User: The target is a DUF1330 domain-containing protein from the Terrabacteria group.

Target sequence: MRPIQPGAGNRADLADLGDRAPVGFGKRPDSFHSDAVFLKAPLTAAKAMQVVRLRDGVDRAWPGTGVVYFERLSAERTRSKMSAIVGTPEYQRMTIRSWSTTTKLLALLDEG

Starting nanobody, numbered sequentially along the chain: EVQLVESGGGLVQAGGSLRLSCVASGIIFESYYLAWYRQPPGNERDWVATISRGEEFYADSVKGRFTVSRDNAKNTLYLQMNSLEPEDTATYYCWDIPSNIWGQGTLVTVSS

Here is the predicted structure of the unmutated complex.
Amino acid sequence: MRPIQPGAGNRADLADLGDRAPVGFGKRPDSFHSDAVFLKAPLTAAKAMQVVRLRDGVDRAWPGTGVVYFERLSAERTRSKMSAIVGTPEYQRMTIRSWSTTTKLLALLDEG
Amino acid sequence: EVQLVESGGGLVQAGGSLRLSCVASGIIFESYYLAWYRQPPGNERDWVATISRGEEFYADSVKGRFTVSRDNAKNTLYLQMNSLEPEDTATYYCWDIPSNIWGQGTLVTVSS
Repeated sequence: MRPIQPGAGNRADLADLGDRAPVGFGKRPDSFHSDAVFLKAPLTAAKAMQVVRLRDGVDRAWPGTGVVYFERLSAERTRSKMSAIVGTPEYQRMTIRSWSTTTKLLALLDEG
Repeated sequence: EVQLVESGGGLVQAGGSLRLSCVASGIIFESYYLAWYRQPPGNERDWVATISRGEEFYADSVKGRFTVSRDNAKNTLYLQMNSLEPEDTATYYCWDIPSNIWGQGTLVTVSS
């Protein structure tokens, strides 16, 4: 069980997130908008996967440890069901950050 | 030309078992991240299980009864379903998440 969510700027947490990201996640930024949805205990990835909604042909999601990786087709963003999570109780335990921001932070920390 | 073909569905009595297979044919990009979804009659698709390189994730309703696995040499994803319940009745789909390709589905009917 991980005590603290990734994404707080800690290099070890960010590196772990990157190492466990699905192959192909964030690889097509010209076509997809990719986000990490960080989860606060007691919200688990399994529960989060059950509450996220996916528009067929537009959205896709992967569970990870303490996180859900979410991608939506940029050209169809208005059809994405990602915003449906805002109305759920589980949203209060989610922090959404773009993958591009996450990877930029990791790159800056490695330089230091 | 890339296709996912599910098989192994059928009629089974409650308490029984089935093993579903999902075989990739054609060119498979990023086949390491595969998932099972199911669509009960008259309902939306629900997430069932996801397998990644090092982790398996299960919806709460199937945890302990279903096991996802894969044979990378055969590009085949499996779902072993034990202790089946009538509520497991659905069309089961496999999904290659990175390519956003779905199979055509295999029907599982669990009778009481």

Model: All structures and outcomes here are computational predictions rather than experimental measurements.

User: With T50D, Y58L and A59L as the first step, would the binder hold the target more firmly?

Model: No, it is predicted to hold far less firmly. In the starting binder's CDR2, Thr50 packs against target Pro63, Ala59 rests on target Gln50, and Tyr58 grazes target Ala46. The variant has no reliable pose. A charged aspartate may suit the nonpolar proline ring poorly, but the three substitutions cannot be judged separately. The starting design stays.

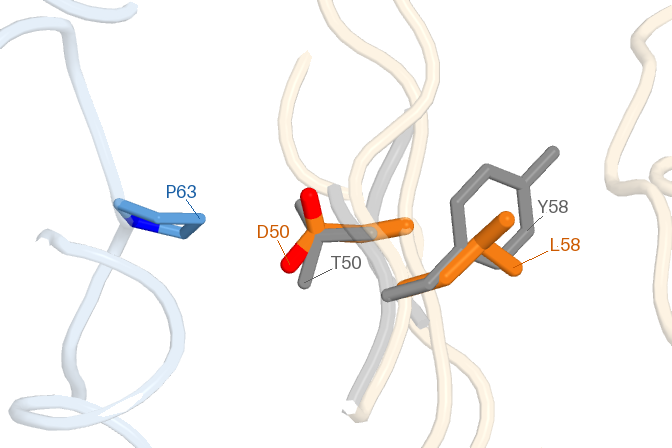
T50D and Y58L are overlaid on the earlier pose near Pro63, with old side chains gray, new ones orange and target residues blue. Here and below, any dashes link polar atoms that lie close in one sampled model; only those that persist from model to model count as bonds in the text.

User: Are Y33I, F57Y and W95F an upgrade over the best design so far?

Model: No, they are a large predicted downgrade. Binder Tyr33 in CDR1 packs on target Pro22, Val23 and Trp62, Phe57 in CDR2 on target Pro63 and Gly64, and Trp95 in CDR3 on target Leu54 and Arg60. No trustworthy arrangement emerges afterwards, perhaps because three aromatic contacts are reshaped at once.

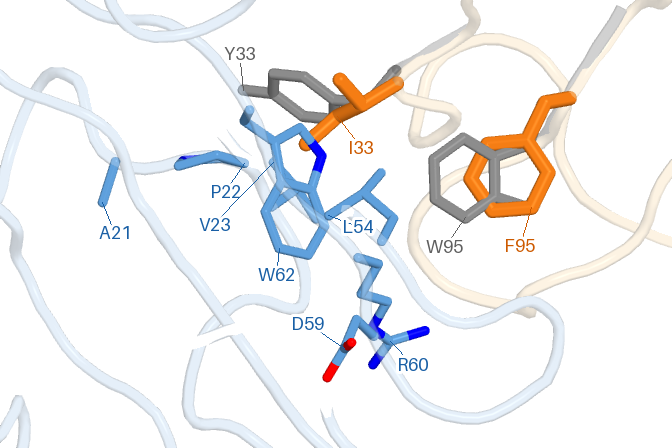
Y33I and W95F are overlaid on the earlier pose near target Pro22, Val23, Leu54, Arg60 and Trp62.

User: What is the expected binding outcome of T50I, E55Q and P98I?

Model: Probably much weaker binding. Besides Thr50's contact with target Pro63, these substitutions involve two hydrogen bonds: binder Glu55 in CDR2 to target Thr65, and the backbone of Pro98 in CDR3 to target Arg60. Glutamine removes a charge and replacing proline frees the backbone, but the variant's placement is too uncertain to show what matters.

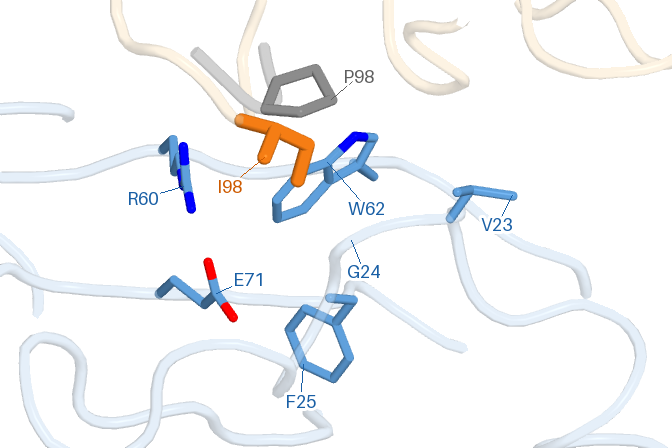
P98I is overlaid on the earlier pose near target Val23, Gly24, Arg60 and Trp62.

User: How does E30I alter the way the binder recognises the target?

Model: Predicted recognition worsens sharply. Binder Glu30 in CDR1 only brushes target Val23, yet with isoleucine the complex cannot be modelled with confidence. So faint a contact does not explain the loss. The starting design remains the best so far.

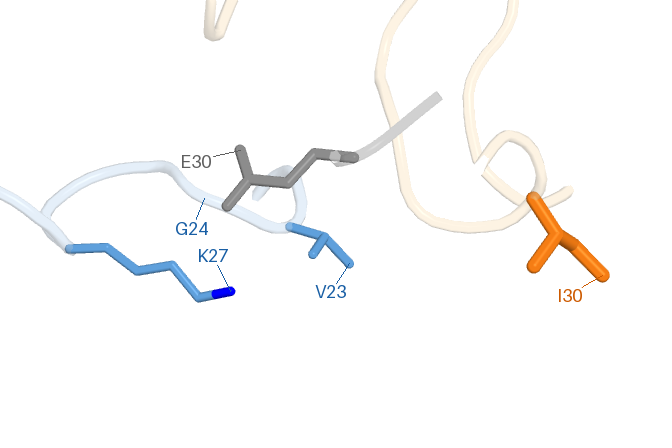
E30I is overlaid on the earlier pose near target Val23, Gly24 and Lys27.

User: Would G54R give the binder a firmer hold?

Model: Yes, the predicted hold is firmer. Position 54 lies in the binder's CDR2, and neither glycine nor arginine keeps up a contact with the target. Replacing a flexible glycine could influence the loop's shape, though the contacts leave the gain unexplained. G54R is carried forward.

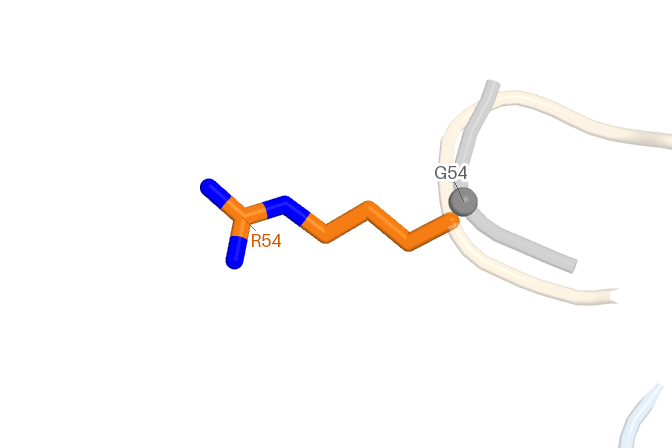
G54R is shown with no target residue close enough to draw.

User: Is F57I an upgrade over that design?

Model: No, the prediction is a steep downgrade. Binder Phe57 now lies against target Ala45, Pro63 and Gly64, while the isoleucine variant finds no convincing pose. Both side chains are hydrophobic, so shape seems to matter: a flat ring can cover proline and glycine in a way a branched chain may not.

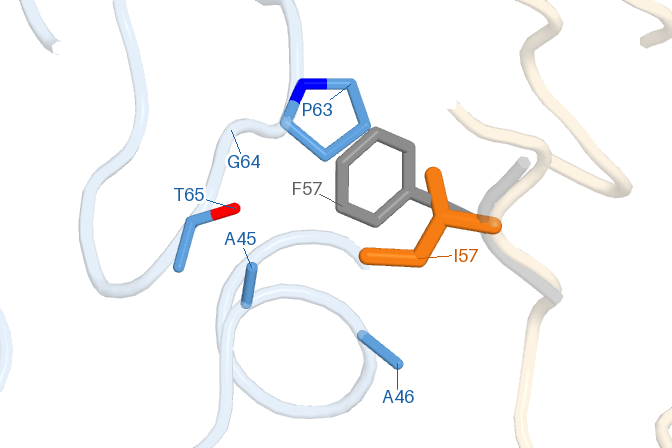
F57I is shown with target Ala45, Pro63, Gly64 and Thr65.

User: What should we expect from E55T, F57Y and S99N?

Model: Binding is expected to fall a long way. In the best design so far, Glu55 forms a salt bridge with target Arg20 as well as its hydrogen bond to Thr65, while Ser99 in CDR3 skims target Arg60. Threonine cannot supply that charge, and tyrosine adds a hydroxyl to the ring on target Pro63. Either could hurt, but there is no dependable pose to check.

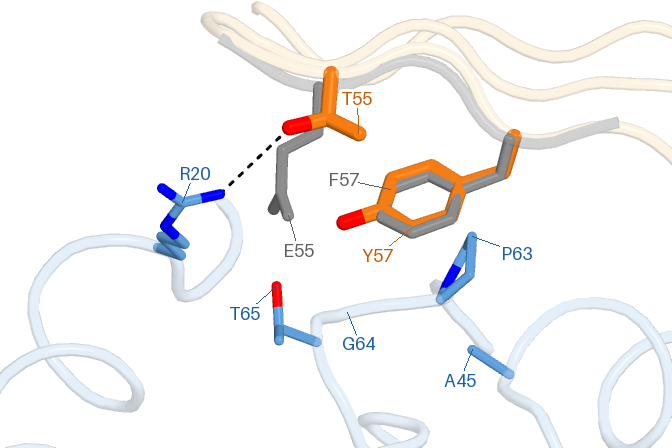
F57Y and E55T are shown with target Arg20, Pro63, Gly64 and Thr65.

User: How do S31P, F57T and S99Y affect recognition?

Model: It is predicted to become much worse, with no clear docking position. Binder Ser31 in CDR1 and Ser99 have only glancing contacts, with target Val23 and Arg60 respectively. Losing the Phe57 ring from target Pro63 and Gly64 is a plausible cause, given F57I, although the other substitutions may contribute.

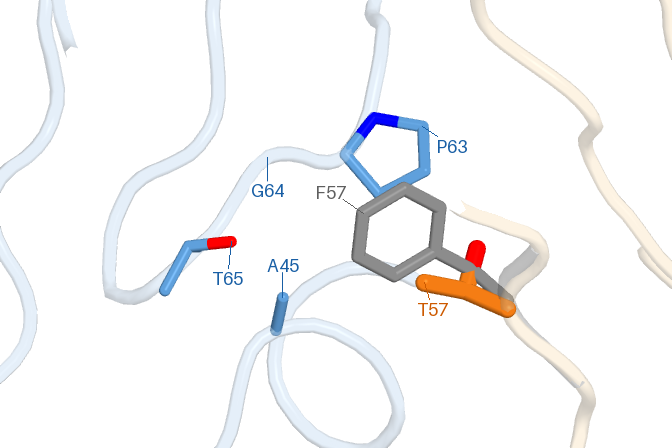
F57T is overlaid on the earlier pose near target Ala45, Pro63, Gly64 and Thr65.

User: With P98Y, would the binder grip more firmly?

Model: Yes, a firmer grip is predicted. Binder Tyr98 keeps the backbone hydrogen bond that proline makes to target Arg60 and adds packing against target Gly24 and Arg28. Its broad ring reaches more surface, which apparently outweighs the loss of a hydrogen bond from binder Tyr33 to the backbone of target Arg20. P98Y joins G54R in the best design so far.

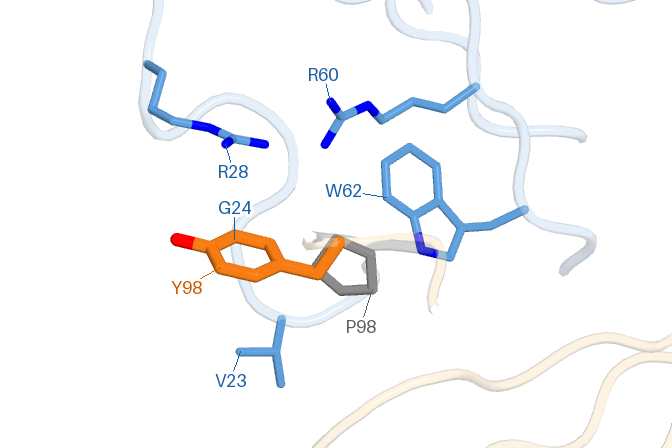
P98Y is shown with target Gly24, Arg28 and Arg60.

User: Are E55T, F57T and N100L an upgrade?

Model: No, they are a major downgrade in predicted binding, and the pose becomes uncertain. Binder Asn100 in CDR3 has just light contact with target Gly57, Val58 and Arg60. The other substitutions remove the charge that pairs with target Arg20 and the ring on target Pro63 and Gly64. These seem likelier causes, but none is isolated.

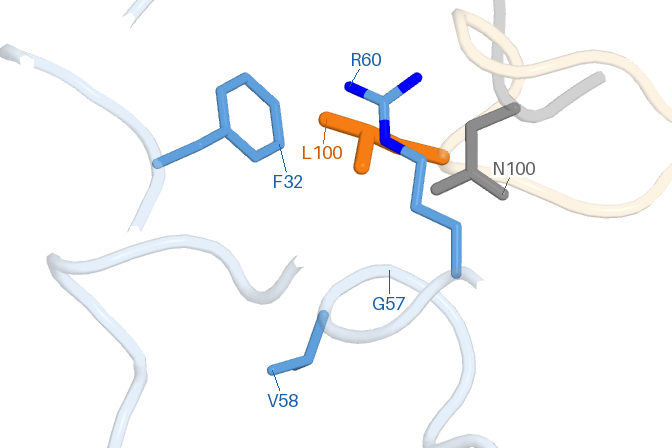
N100L is shown with target Phe32, Gly57, Val58 and Arg60.

User: What is the likely outcome of E55Q, A59P and Y98F?

Model: Greatly diminished binding is predicted, without a credible model of the complex. Glutamine gives up the binder's salt bridge to target Arg20, proline constrains the backbone beside target Gln50, and phenylalanine removes the hydroxyl from the ring on target Gly24 and Arg28. This step cannot tell us whether that hydroxyl matters by itself.

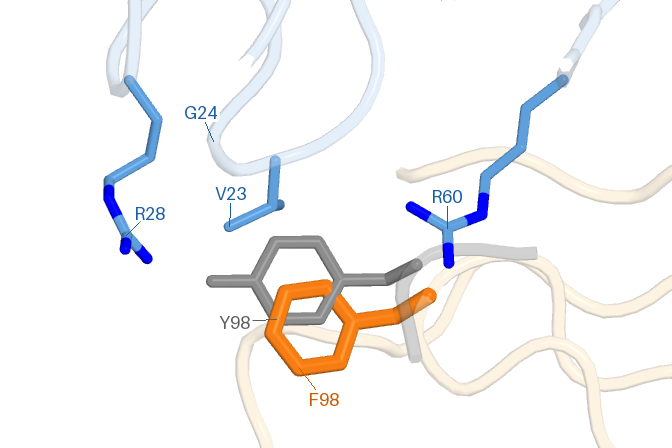
Y98F is shown with target Val23, Gly24, Arg28 and Arg60.

User: How do Y33M, I97G and N100G change recognition?

Model: Predicted recognition improves. Binder Met33 packs on target Pro22 and Trp62, as tyrosine does. In CDR3, Gly97 loses isoleucine's packing on target Arg60 and Trp62 but keeps the backbone hydrogen bond to Arg60, and Gly100 only grazes that arginine.

Elsewhere, binder Tyr32 gains packing on target Val23, and new backbone hydrogen bonds link binder Tyr98 to target Arg28 and binder Ser99 to target Arg60. Framework residue Trp47 loses its packing on target Gln50. The glycines may let CDR3 settle into a better shape for hydrogen bonding, though the credit belongs to the set. All three are carried forward.

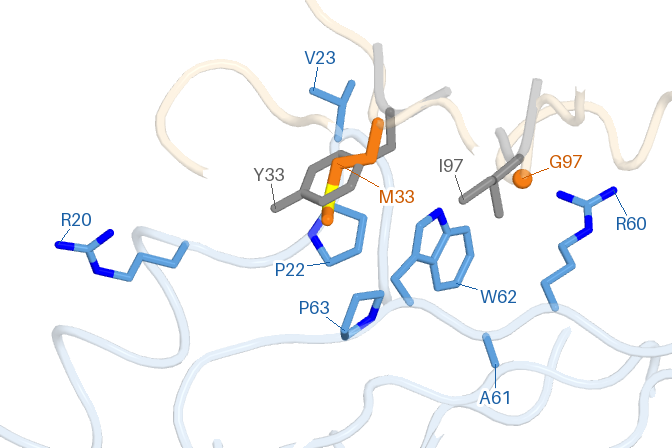
Y33M and I97G are shown with target Pro22, Val23, Arg60 and Trp62.

User: Would F57R make the hold firmer?

Model: No, it is predicted to be far weaker. Binder Phe57 still covers target Pro63 and Gly64, and with arginine no pose is well supported. A flexible, charged side chain is presumably a poor replacement for a flat, nonpolar ring on this patch.

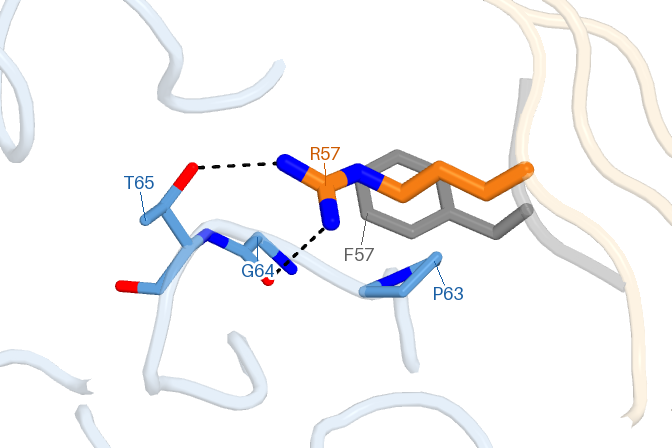
F57R is shown with target Pro63, Gly64 and Thr65.

User: Is E56T an upgrade over the best design so far?

Model: No, it is a sideways move in the predictions. Neither glutamate nor threonine at this CDR2 position makes lasting contact with the target, which may explain the tolerance. A salt bridge appears between binder framework residue Asp60 and target Lys47 without a clear benefit, and E56T is not kept.

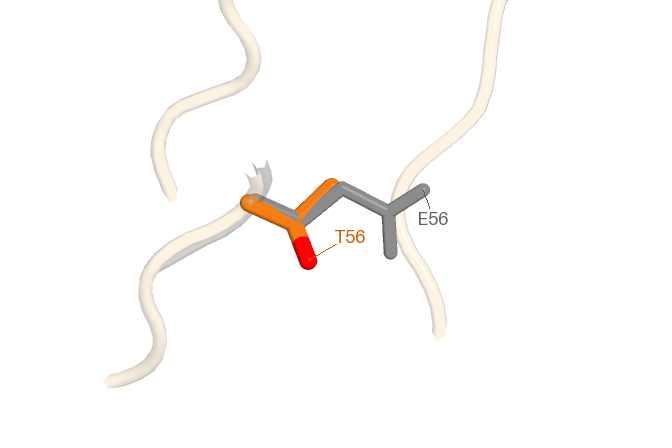
E56T is shown with no target residue within drawing range.

User: What is the expected outcome of S99N alone?

Model: Probably unchanged binding. Binder Ser99 has a backbone hydrogen bond to target Arg60, whereas Asn99 only touches it lightly. That bond seems dispensable, perhaps because neighbouring CDR3 residues also hold the arginine. Serine stays.

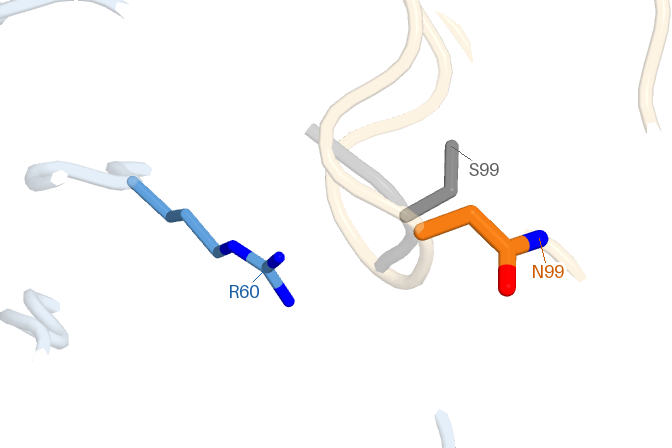
S99N is shown with target Arg60.

User: How do E56T, W95Y and S99N together alter recognition?

Model: Predicted recognition stays about the same. Binder position 56 remains out of steady contact, and Asn99 again loses the hydrogen bond to target Arg60. Tyr95 merely brushes target Leu54, Asp59 and Arg60, where tryptophan packs on Leu54 and Arg60. Since the other two substitutions are each neutral alone, the smaller ring appears tolerated. None is adopted.

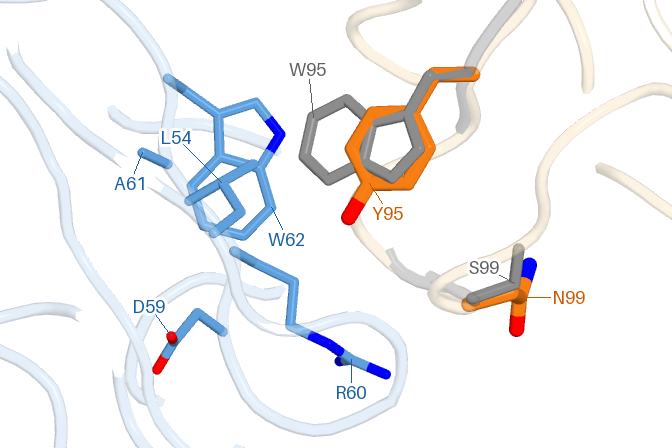
W95Y and S99N are shown with target Leu54, Asp59, Arg60 and Trp62.

User: With E30S, would the binder hold on more firmly?

Model: No, it is predicted to hold about as firmly as before. Neither Glu30 nor Ser30 in the binder has a persistent target contact, and the salt bridge from binder Asp60 to target Lys47 appears again without a clear gain. Glutamate is evidently not essential in this design. The contrast with E30I could reflect serine's small, polar side chain or the substitutions adopted since. E30S is not kept.

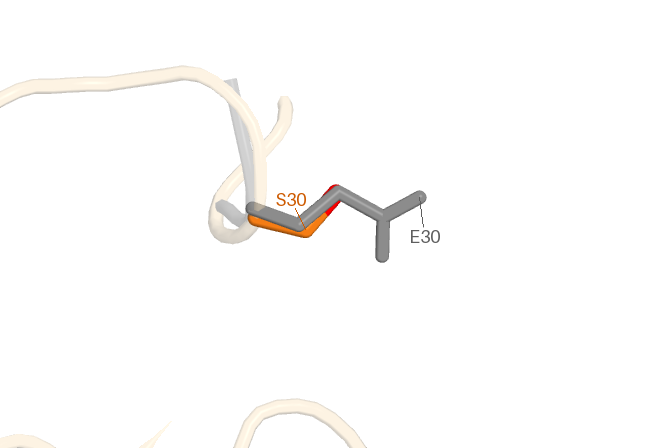
E30S is shown with no target residue near enough to draw.

User: Which design is best overall, and what does this target want from a binder?

Model: The best carries Y33M, G54R, I97G, P98Y and N100G. Its modelled interface is confident, and its predicted binding is far better than the starting design's.

Final sequence: EVQLVESGGGLVQAGGSLRLSCVASGIIFESYMLAWYRQPPGNERDWVATISRREEFYADSVKGRFTVSRDNAKNTLYLQMNSLEPEDTATYYCWDGYSGIWGQGTLVTVSS

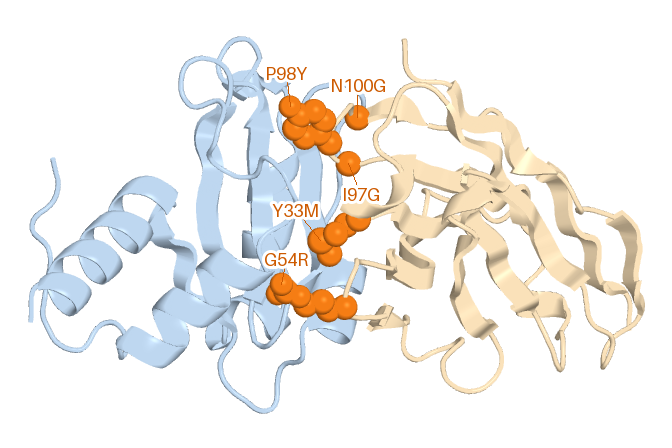
The whole final complex is shown with the target pale blue, the binder pale orange and the side chains that differ from the start as orange spheres.

The predictions favor a CDR3 whose backbone at positions 97 to 99 hydrogen bonds to target Arg60, with tyrosine at 98 reaching target Gly24 and Arg28. Glycines at 97 and 100 are favored as a set with Met33, which packs on target Pro22 and Trp62 while binder Tyr32 meets Val23. Binder Trp95 covers target Leu54 and Arg60, though tyrosine seems acceptable there.

In CDR2, the predictions favor phenylalanine at 57 on target Pro63 and Gly64, and an acidic Glu55 for target Arg20 and Thr65. Binder Thr50 and Ala59 add small contacts with target Pro63 and Gln50, and Arg54 helps without a steady contact.

The framework also contributes in the model, although these contacts go untested. Binder Glu44 and Asp46 pair with target Arg53, and binder Arg45 and Trp102 engage target Asp56. The aromatic Tyr37 packs on target Leu54, and Trp47 on target Ala46 and Met49.

Above all, the predictions argue against replacing binder Phe57, since isoleucine and arginine each fare far worse alone. They also disfavor isoleucine at 30, at least in the starting design, and removing Glu55's charge, though that is only tried alongside other substitutions.